# Side-chain changes in a nanobody directed at an Lrp/AsnC family regulator

A single leucine on a helix of the target, an Lrp/AsnC family transcriptional regulator from Actinomycetota, touches four residues of the starting binder, a 126-residue nanobody. All structures and binding outcomes here are computed predictions, and none comes from an assay.

Target sequence: MVRAYVLIKVESGRTRDIIELLRELPTVERADSVTGPIDIIALVNADDPRALADLIFRSVQTMQGVKETDTRIVVDG

Starting binder: EVQLLESGGGLVQAGDSLRLSCAASGRTSSIRTMGWFRQAPGKEREFVAAIHLRVGYTYYADSVKGRFTISRDNAKNTVYLQMNSLKPEDTAIYYCAADTNEDTLLFGDEDEYDYWGQGTQVTVSS

Backbone model:
């Protein structure tokens, strides 16, 4: 089990769509709109590092409207 | 099971508009995403557009962005593809597809789609 915060920047006007889309994935525990330079923080739980990479690179980064992602793996929680 | 029935294909002239429909029946509550693919003679089938049914999120191939609009009517279990400014290169068989995968959202990947319609012919003459 790998737990991570995924920091997501999106194109203007796409935050609501992308949050709702992220919430459809069973690996996404929560996704929130936040203040500051990052638009969305998602808390994800993946079975292993490969599953995390698949979520990020195949699903999240391919969503139209996602500009960049930054993944922070939880080391103590 | 899920069945998909396309309609609205035909012969039109370049610059014309056409609207395709795809009605889903059967276990439609399992469908998360519906999409359109097309296959021209002698070419591989290619992605056109997709829509997430609950969220309404849309995803388009670059070749049709700005000209085609996908939409949904969830009460009728139907999706539509409005095709404007049609070109001869849009000539193809258009297939409706449905994705019931709960683990991933890969809108442009045809391997993610579990159910397919029979296709409807669109021919755009010059």

Numbering runs sequentially along each chain, not by an antibody scheme. The leucine is target L21, and binder H52, Y57, L105 and F107 pack against it. Charged target residues lie nearby: E20 and E24 pair with binder R54 in CDR2, and R58 pairs with binder D109 in CDR3.

Each mutant changes the binder and is compared with the incumbent, the best design so far. Changes come in groups, so individual effects can only be inferred.

## 1. Positions 54, 57 and 102

Given R to T at position 54, Y to D at 57 and E to L at 102, the mutant is expected to fall far short of the incumbent in binding. No reliable pose emerges. Threonine cannot reproduce the salt bridges to target E20 and E24, and aspartate puts a charge where tyrosine covered target L21. Either could plausibly undo the interface.

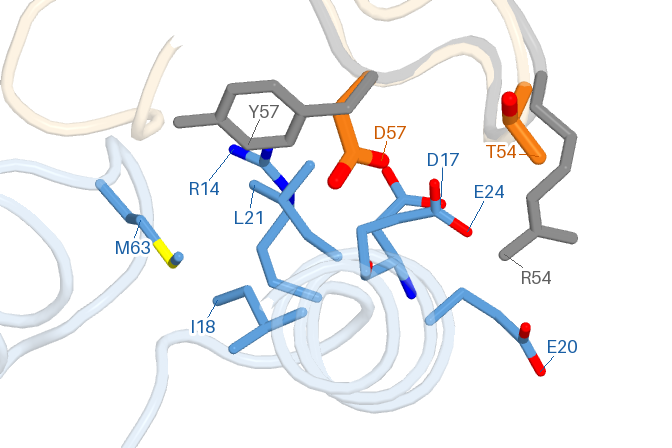
Y to D at 57 and R to T at 54, overlaid on the earlier pose near target L21 and E24, with old side chains gray, new ones orange and target residues blue. Here and below, any dashes link polar atoms that lie close in one sampled model; the description keeps to bonds found in a majority of the models.

## 2. Positions 59, 103 and 106

With Y to Q at position 59, D to F at 103 and L to F at 106, the binder is predicted to gain affinity. Binder Q59 still packs on target Q64 and adds a hydrogen bond to the backbone of target T62. Binder F103 rests on target P26, which aspartate only grazed, while binder F106 extends its coverage from target R58 to T62. The rings probably help by burying more nonpolar surface. All three changes carry forward.

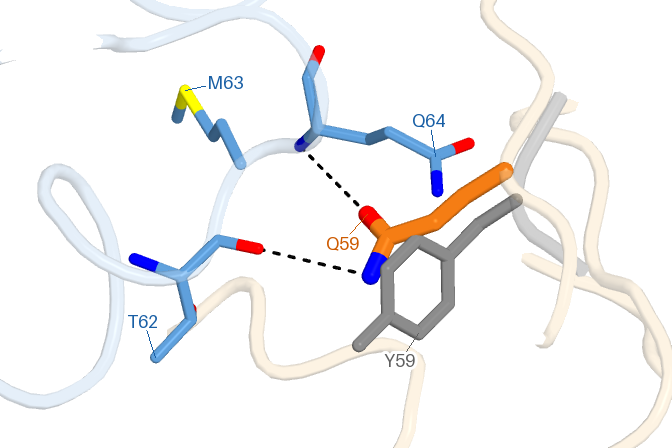
Y to Q at 59, beside target T62, M63 and Q64.

## 3. Positions 54, 58 and 102

After R to K at position 54, T to K at 58 and E to R at 102, predicted binding goes down. Lysine 54 preserves the salt bridge to target E24. Binder position 58 only skims target R14 and Q64 before and after, and position 102 loses contacts that were already faint. These small differences do not explain the decline.

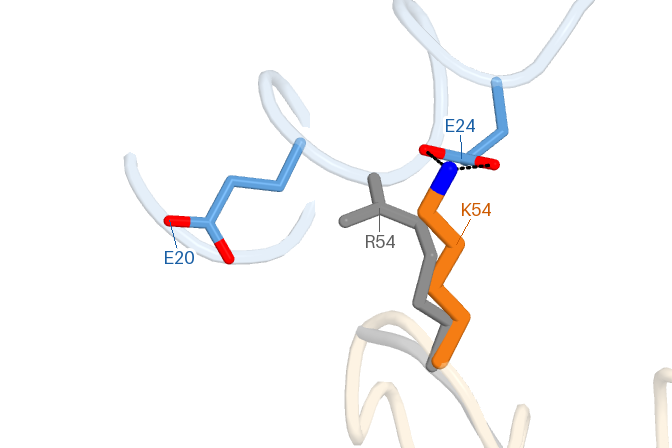
R to K at 54, beside target E20 and E24.

## 4. Positions 54 and 104

Modeling suggests that, upon R to K at position 54 and T to V at 104, the binder roughly retains its affinity. Lysine again pairs with target E24, so either positive side chain appears adequate. Binder V104 makes no lasting contact, and binder H52 no longer packs on target E24. The incumbent stays.

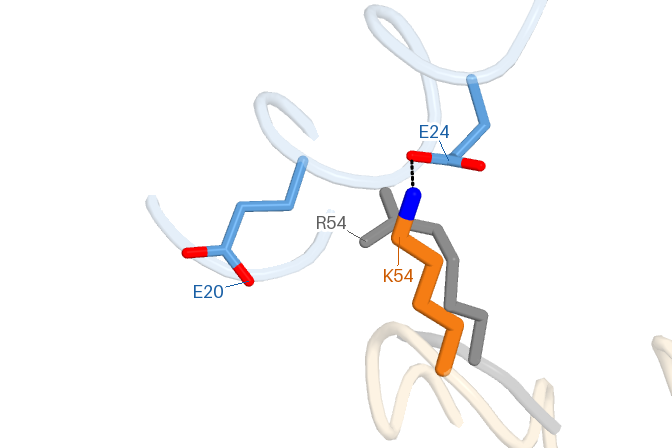
R to K at 54, with target E20 and E24.

## 5. Positions 54, 59 and 112

The form with R to Y at position 54, Q to R at 59 and E to W at 112 is predicted to grip far less tightly. Its placement on the target is uncertain. The changes remove the charges that paired with target E24 and R58, along with the glutamine bonded to target T62. Aromatic rings cannot form those salt bridges, which may account for the loss.

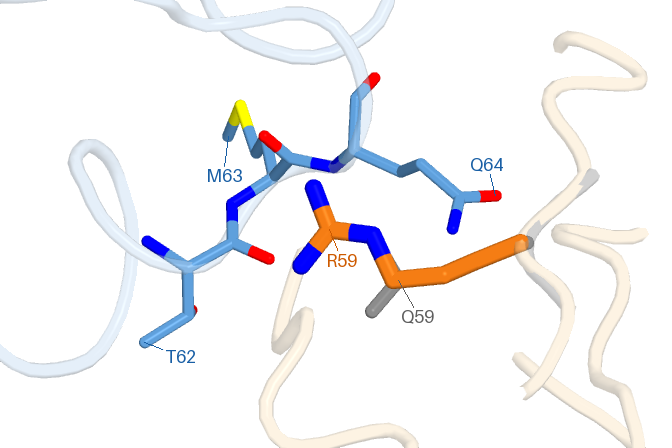
Q to R at 59, overlaid on the earlier pose beside target T62, M63 and Q64.

## 6. Positions 54, 102 and 105

Given R to K at position 54, E to R at 102 and L to F at 105, the mutant is expected to bind better than the incumbent. Leucine 105 packed on target L21 and L25. Phenylalanine also reaches target E24 and M63, and its backbone bonds to target T62 as well as S59. Binder Y57 shifts from target M63 to D17.

The other two changes alter few contacts and also occur in the weaker mutant 3. Fuller packing by the ring is therefore the likeliest cause, though it is not isolated. All three are kept.

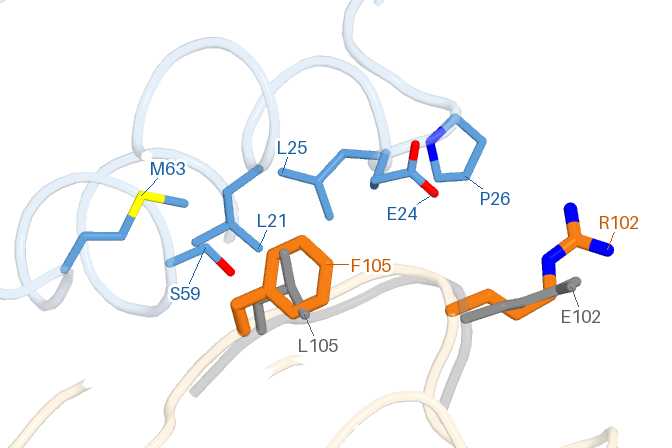
L to F at 105 and E to R at 102, near target L21, L25, P26 and M63.

## 7. Positions 54, 59 and 106

With K to R at position 54, Q to Y at 59 and F to D at 106, the binder is predicted to lose much of its affinity. The salt bridge to target E24 survives, but tyrosine 59 lacks glutamine's hydrogen bonds to the backbone of target T62 and Q64. Aspartate 106 scarcely reaches target R58, suggesting that opposite charge is no substitute for packing here.

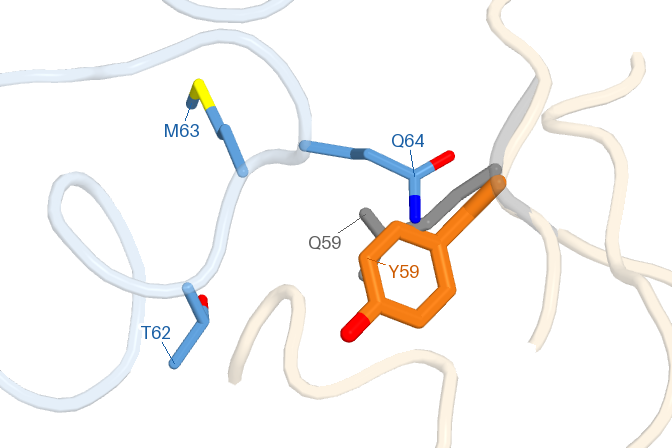
Q to Y at 59, beside target T62, M63 and Q64.

## 8. Positions 55, 57 and 105

After V to I at position 55, Y to H at 57 and F to L at 105, predicted binding drops sharply. Binder I55 adds packing on target L21. Binder H57 hydrogen bonds to target R14 and D17 but gives up the bond to Q64. Binder L105 loses target E24, M63 and T62. The new contacts apparently do not repay the loss of the two larger rings.

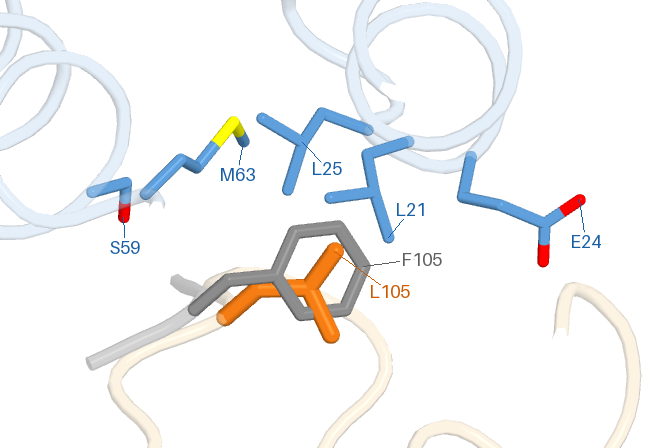
F to L at 105, among target L21, E24, L25 and M63.

## 9. Positions 58 and 105

Modeling suggests that, upon T to E at position 58 and F to H at 105, the binder loses a great deal of affinity. Histidine loses all of phenylalanine's packing and only brushes target S59, probably because a smaller, polar ring suits this greasy patch poorly. Binder E58 loses the backbone hydrogen bond to target R14 and forms no salt bridge in return.

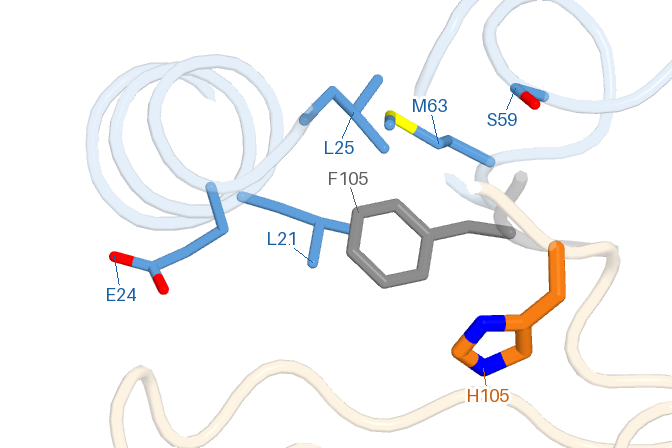
F to H at 105, among target L21, L25, S59 and M63.

## 10. Positions 106 and 109

The form with F to I at position 106 and D to L at 109 is predicted to grip about as tightly as the incumbent. Isoleucine still packs on target R58, though not on T62. Binder L109 loses the salt bridge to target R58, so that pair seems dispensable. Neither change is kept.

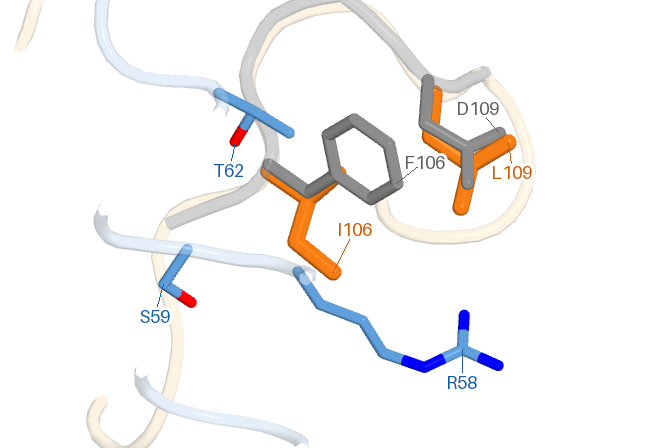
F to I at 106 and D to L at 109, near target R58 and T62.

## 11. Positions 57, 102 and 105

Given Y to A at position 57, R to E at 102 and F to Y at 105, the mutant is expected to bind less well than the incumbent. Binder Y105 remains well packed and adds a hydrogen bond to the backbone of target L21, while position 102 stays peripheral. Binder A57 still touches target D17 and L21 but cannot bond to Q64. That loss, or the cost of burying a hydroxyl at 105, may explain the result.

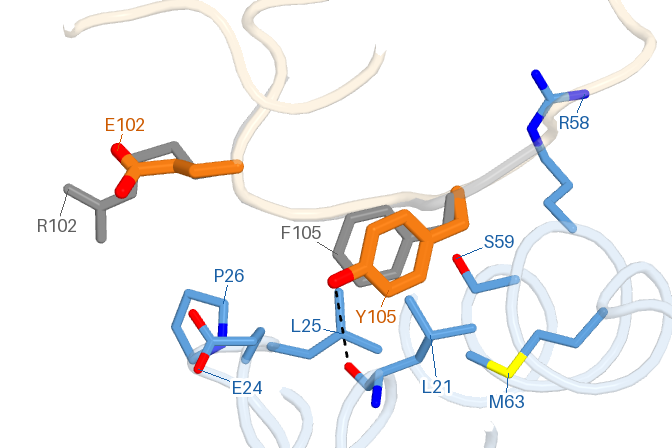
F to Y at 105 and R to E at 102, near target L21, L25, P26 and M63.

## 12. Positions 57, 102 and 112

With Y to R at position 57, R to H at 102 and E to L at 112, the binder is predicted to lose affinity heavily. The model finds no dependable pose. Binder positions 102 and 112 had only faint contacts, so suspicion falls on 57, where a flexible, charged chain replaces the ring against target L21.

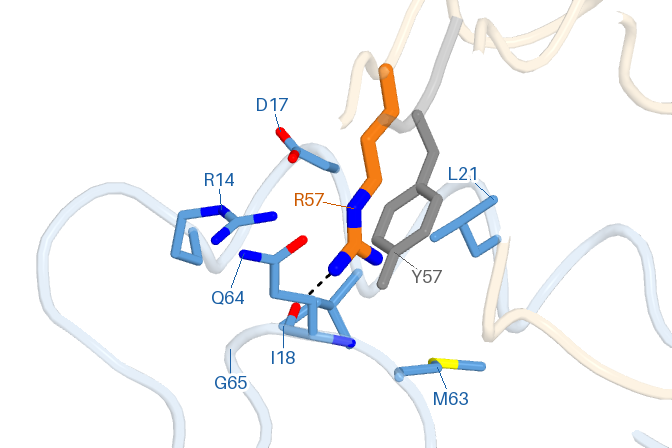
Y to R at 57, near target R14, D17, L21 and Q64.

## 13. Positions 57, 105 and 107

After Y to I at position 57, F to K at 105 and F to I at 107, predicted binding falls steeply. The pose is unresolved. All three replaced rings packed on target L21, and lysine would bring a charge into this nonpolar cluster, a probable further penalty.

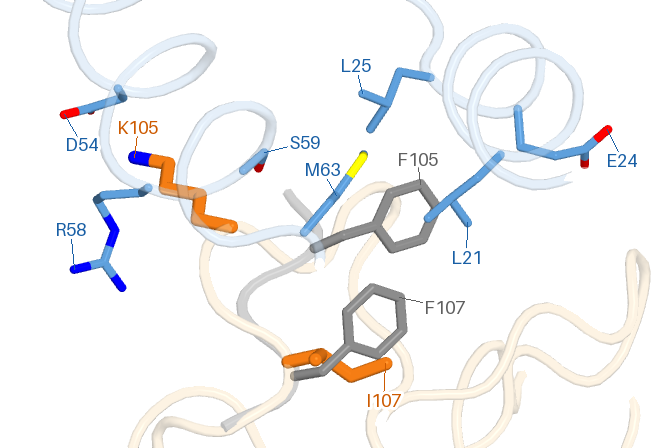
F to K at 105 and F to I at 107, overlaid on the earlier pose near target L21, L25 and R58.

## 14. Positions 59, 105 and 106

Modeling suggests that, upon Q to E at position 59, F to V at 105 and F to G at 106, the binder loses affinity. Binder E59 keeps the hydrogen bond to target Q64 but not to T62. Binder V105 contacts only target S59, and G106 has no side chain to lay across target R58 and T62. Reduced packing is a likely cause.

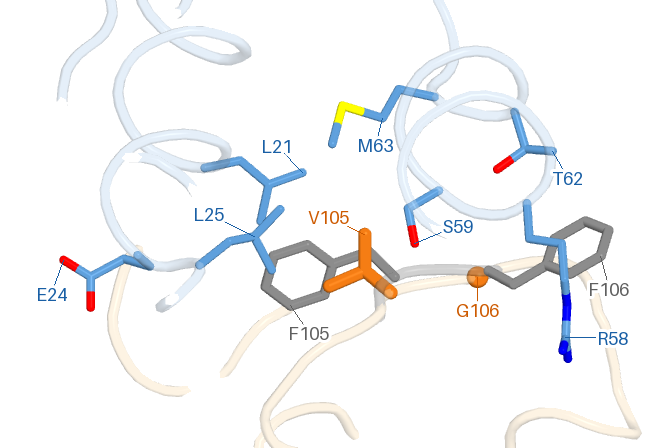
F to V at 105 and F to G at 106, near target L21, L25, R58 and T62.

## 15. Positions 32 and 104

The form with R to V at position 32 and T to V at 104 is predicted to grip more tightly. Binder V104 packs on target R58, whereas threonine only grazed target L25 and S59. Binder V55 gains target L21, and F105 loses its bond to target T62. Position 32, in CDR1, has no stable contact either way.

Valine 104 brought no evident gain in mutant 4, so the benefit may depend on the newer background or on an indirect effect of position 32. Both changes carry forward.

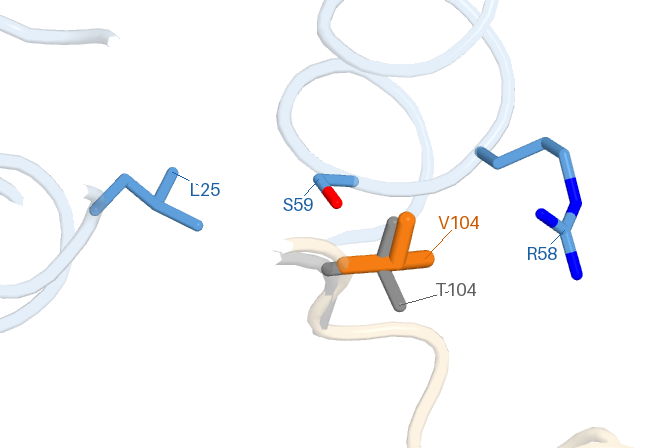
T to V at 104, beside target L25, R58 and S59.

## 16. Positions 54, 103 and 105

Given K to R at position 54, F to D at 103 and F to L at 105, the mutant is expected to trail the incumbent in binding. All three restore starting residues. Arginine keeps the salt bridge, but binder D103 no longer packs on target P26, and L105 no longer reaches target E24. This supports a contribution from one or both phenylalanines.

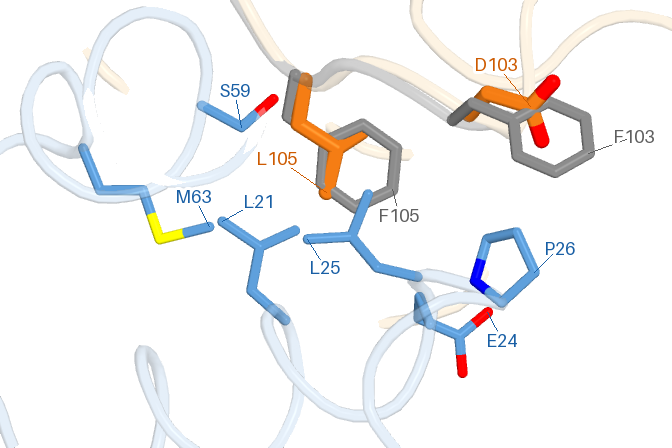
F to L at 105 and F to D at 103, near target L21, E24, L25 and P26.

## 17. Positions 54, 104 and 106

With K to N at position 54, V to Y at 104 and F to H at 106, the binder is predicted to lose much affinity. No credible pose results. Asparagine lacks the charge that paired with target E24, and both nonpolar residues against target R58 become more polar. Their effects cannot be separated.

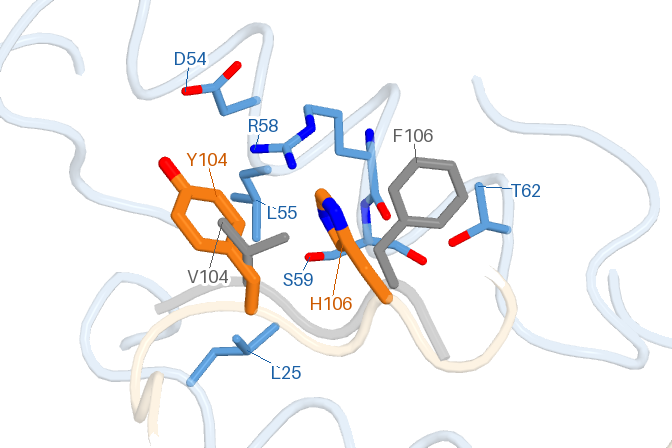
V to Y at 104 and F to H at 106, overlaid on the earlier pose near target R58 and T62.

## 18. Positions 52, 55 and 106

After H to L at position 52, V to T at 55 and F to L at 106, predicted binding goes down markedly. Binder L52 pulls away from target L21 and E24, T55 loses target L21, and L106 loses target T62. Binder V104 and E112 also lose hold of target R58. Since isoleucine was tolerated at 106, thinner coverage of target L21 is the more likely cause.

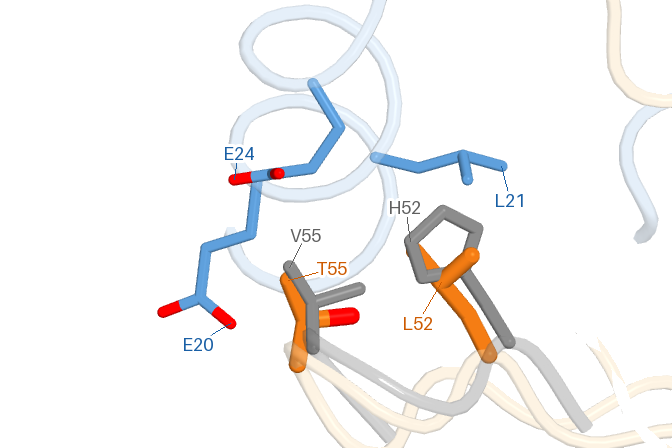
V to T at 55 and H to L at 52, beside target E20, L21 and E24.

## The best design and what the target favors

Mutant 15 is the best overall. It combines the changes from mutants 2, 6 and 15, has a confidently modeled interface, and is predicted to bind far better than the starting design.

Final binder: EVQLLESGGGLVQAGDSLRLSCAASGRTSSIVTMGWFRQAPGKEREFVAAIHLKVGYTQYADSVKGRFTISRDNAKNTVYLQMNSLKPEDTAIYYCAADTNRFVFFFGDEDEYDYWGQGTQVTVSS

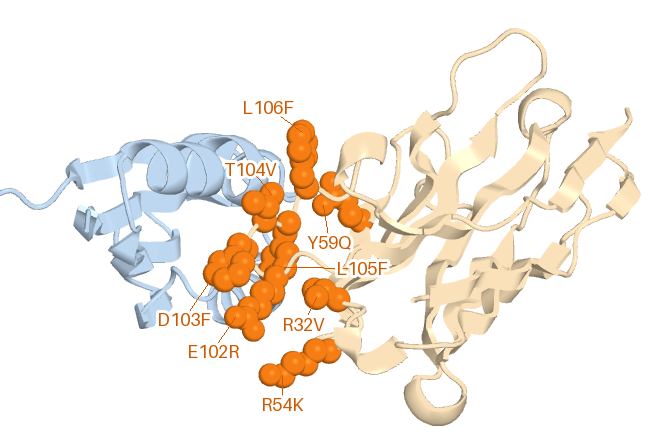
The final complex, with the target pale blue, the binder pale orange and side chains that differ from the start as orange spheres.

The predictions favor broad, largely aromatic coverage of target L21 and L25, supplied by binder H52, V55, Y57, F105 and F107. Every mutant that replaces binder Y57 or F105 fares worse, although always with other changes present. Around this core, the models favor phenylalanine at binder position 103 against target P26, and nonpolar residues against target R58: valine at 104 and phenylalanine or isoleucine at 106.

The favored polar contacts are lysine or arginine at binder position 54, pairing with target E24, and glutamine at 59, bonding to the backbone of target T62 and Q64. Binder E112 pairs with target R58, while the salt bridge from D109 appears optional. The predictions disfavor removing the positive charge at 54, shrinking the rings around target L21, and placing small or polar side chains at 105 and 106.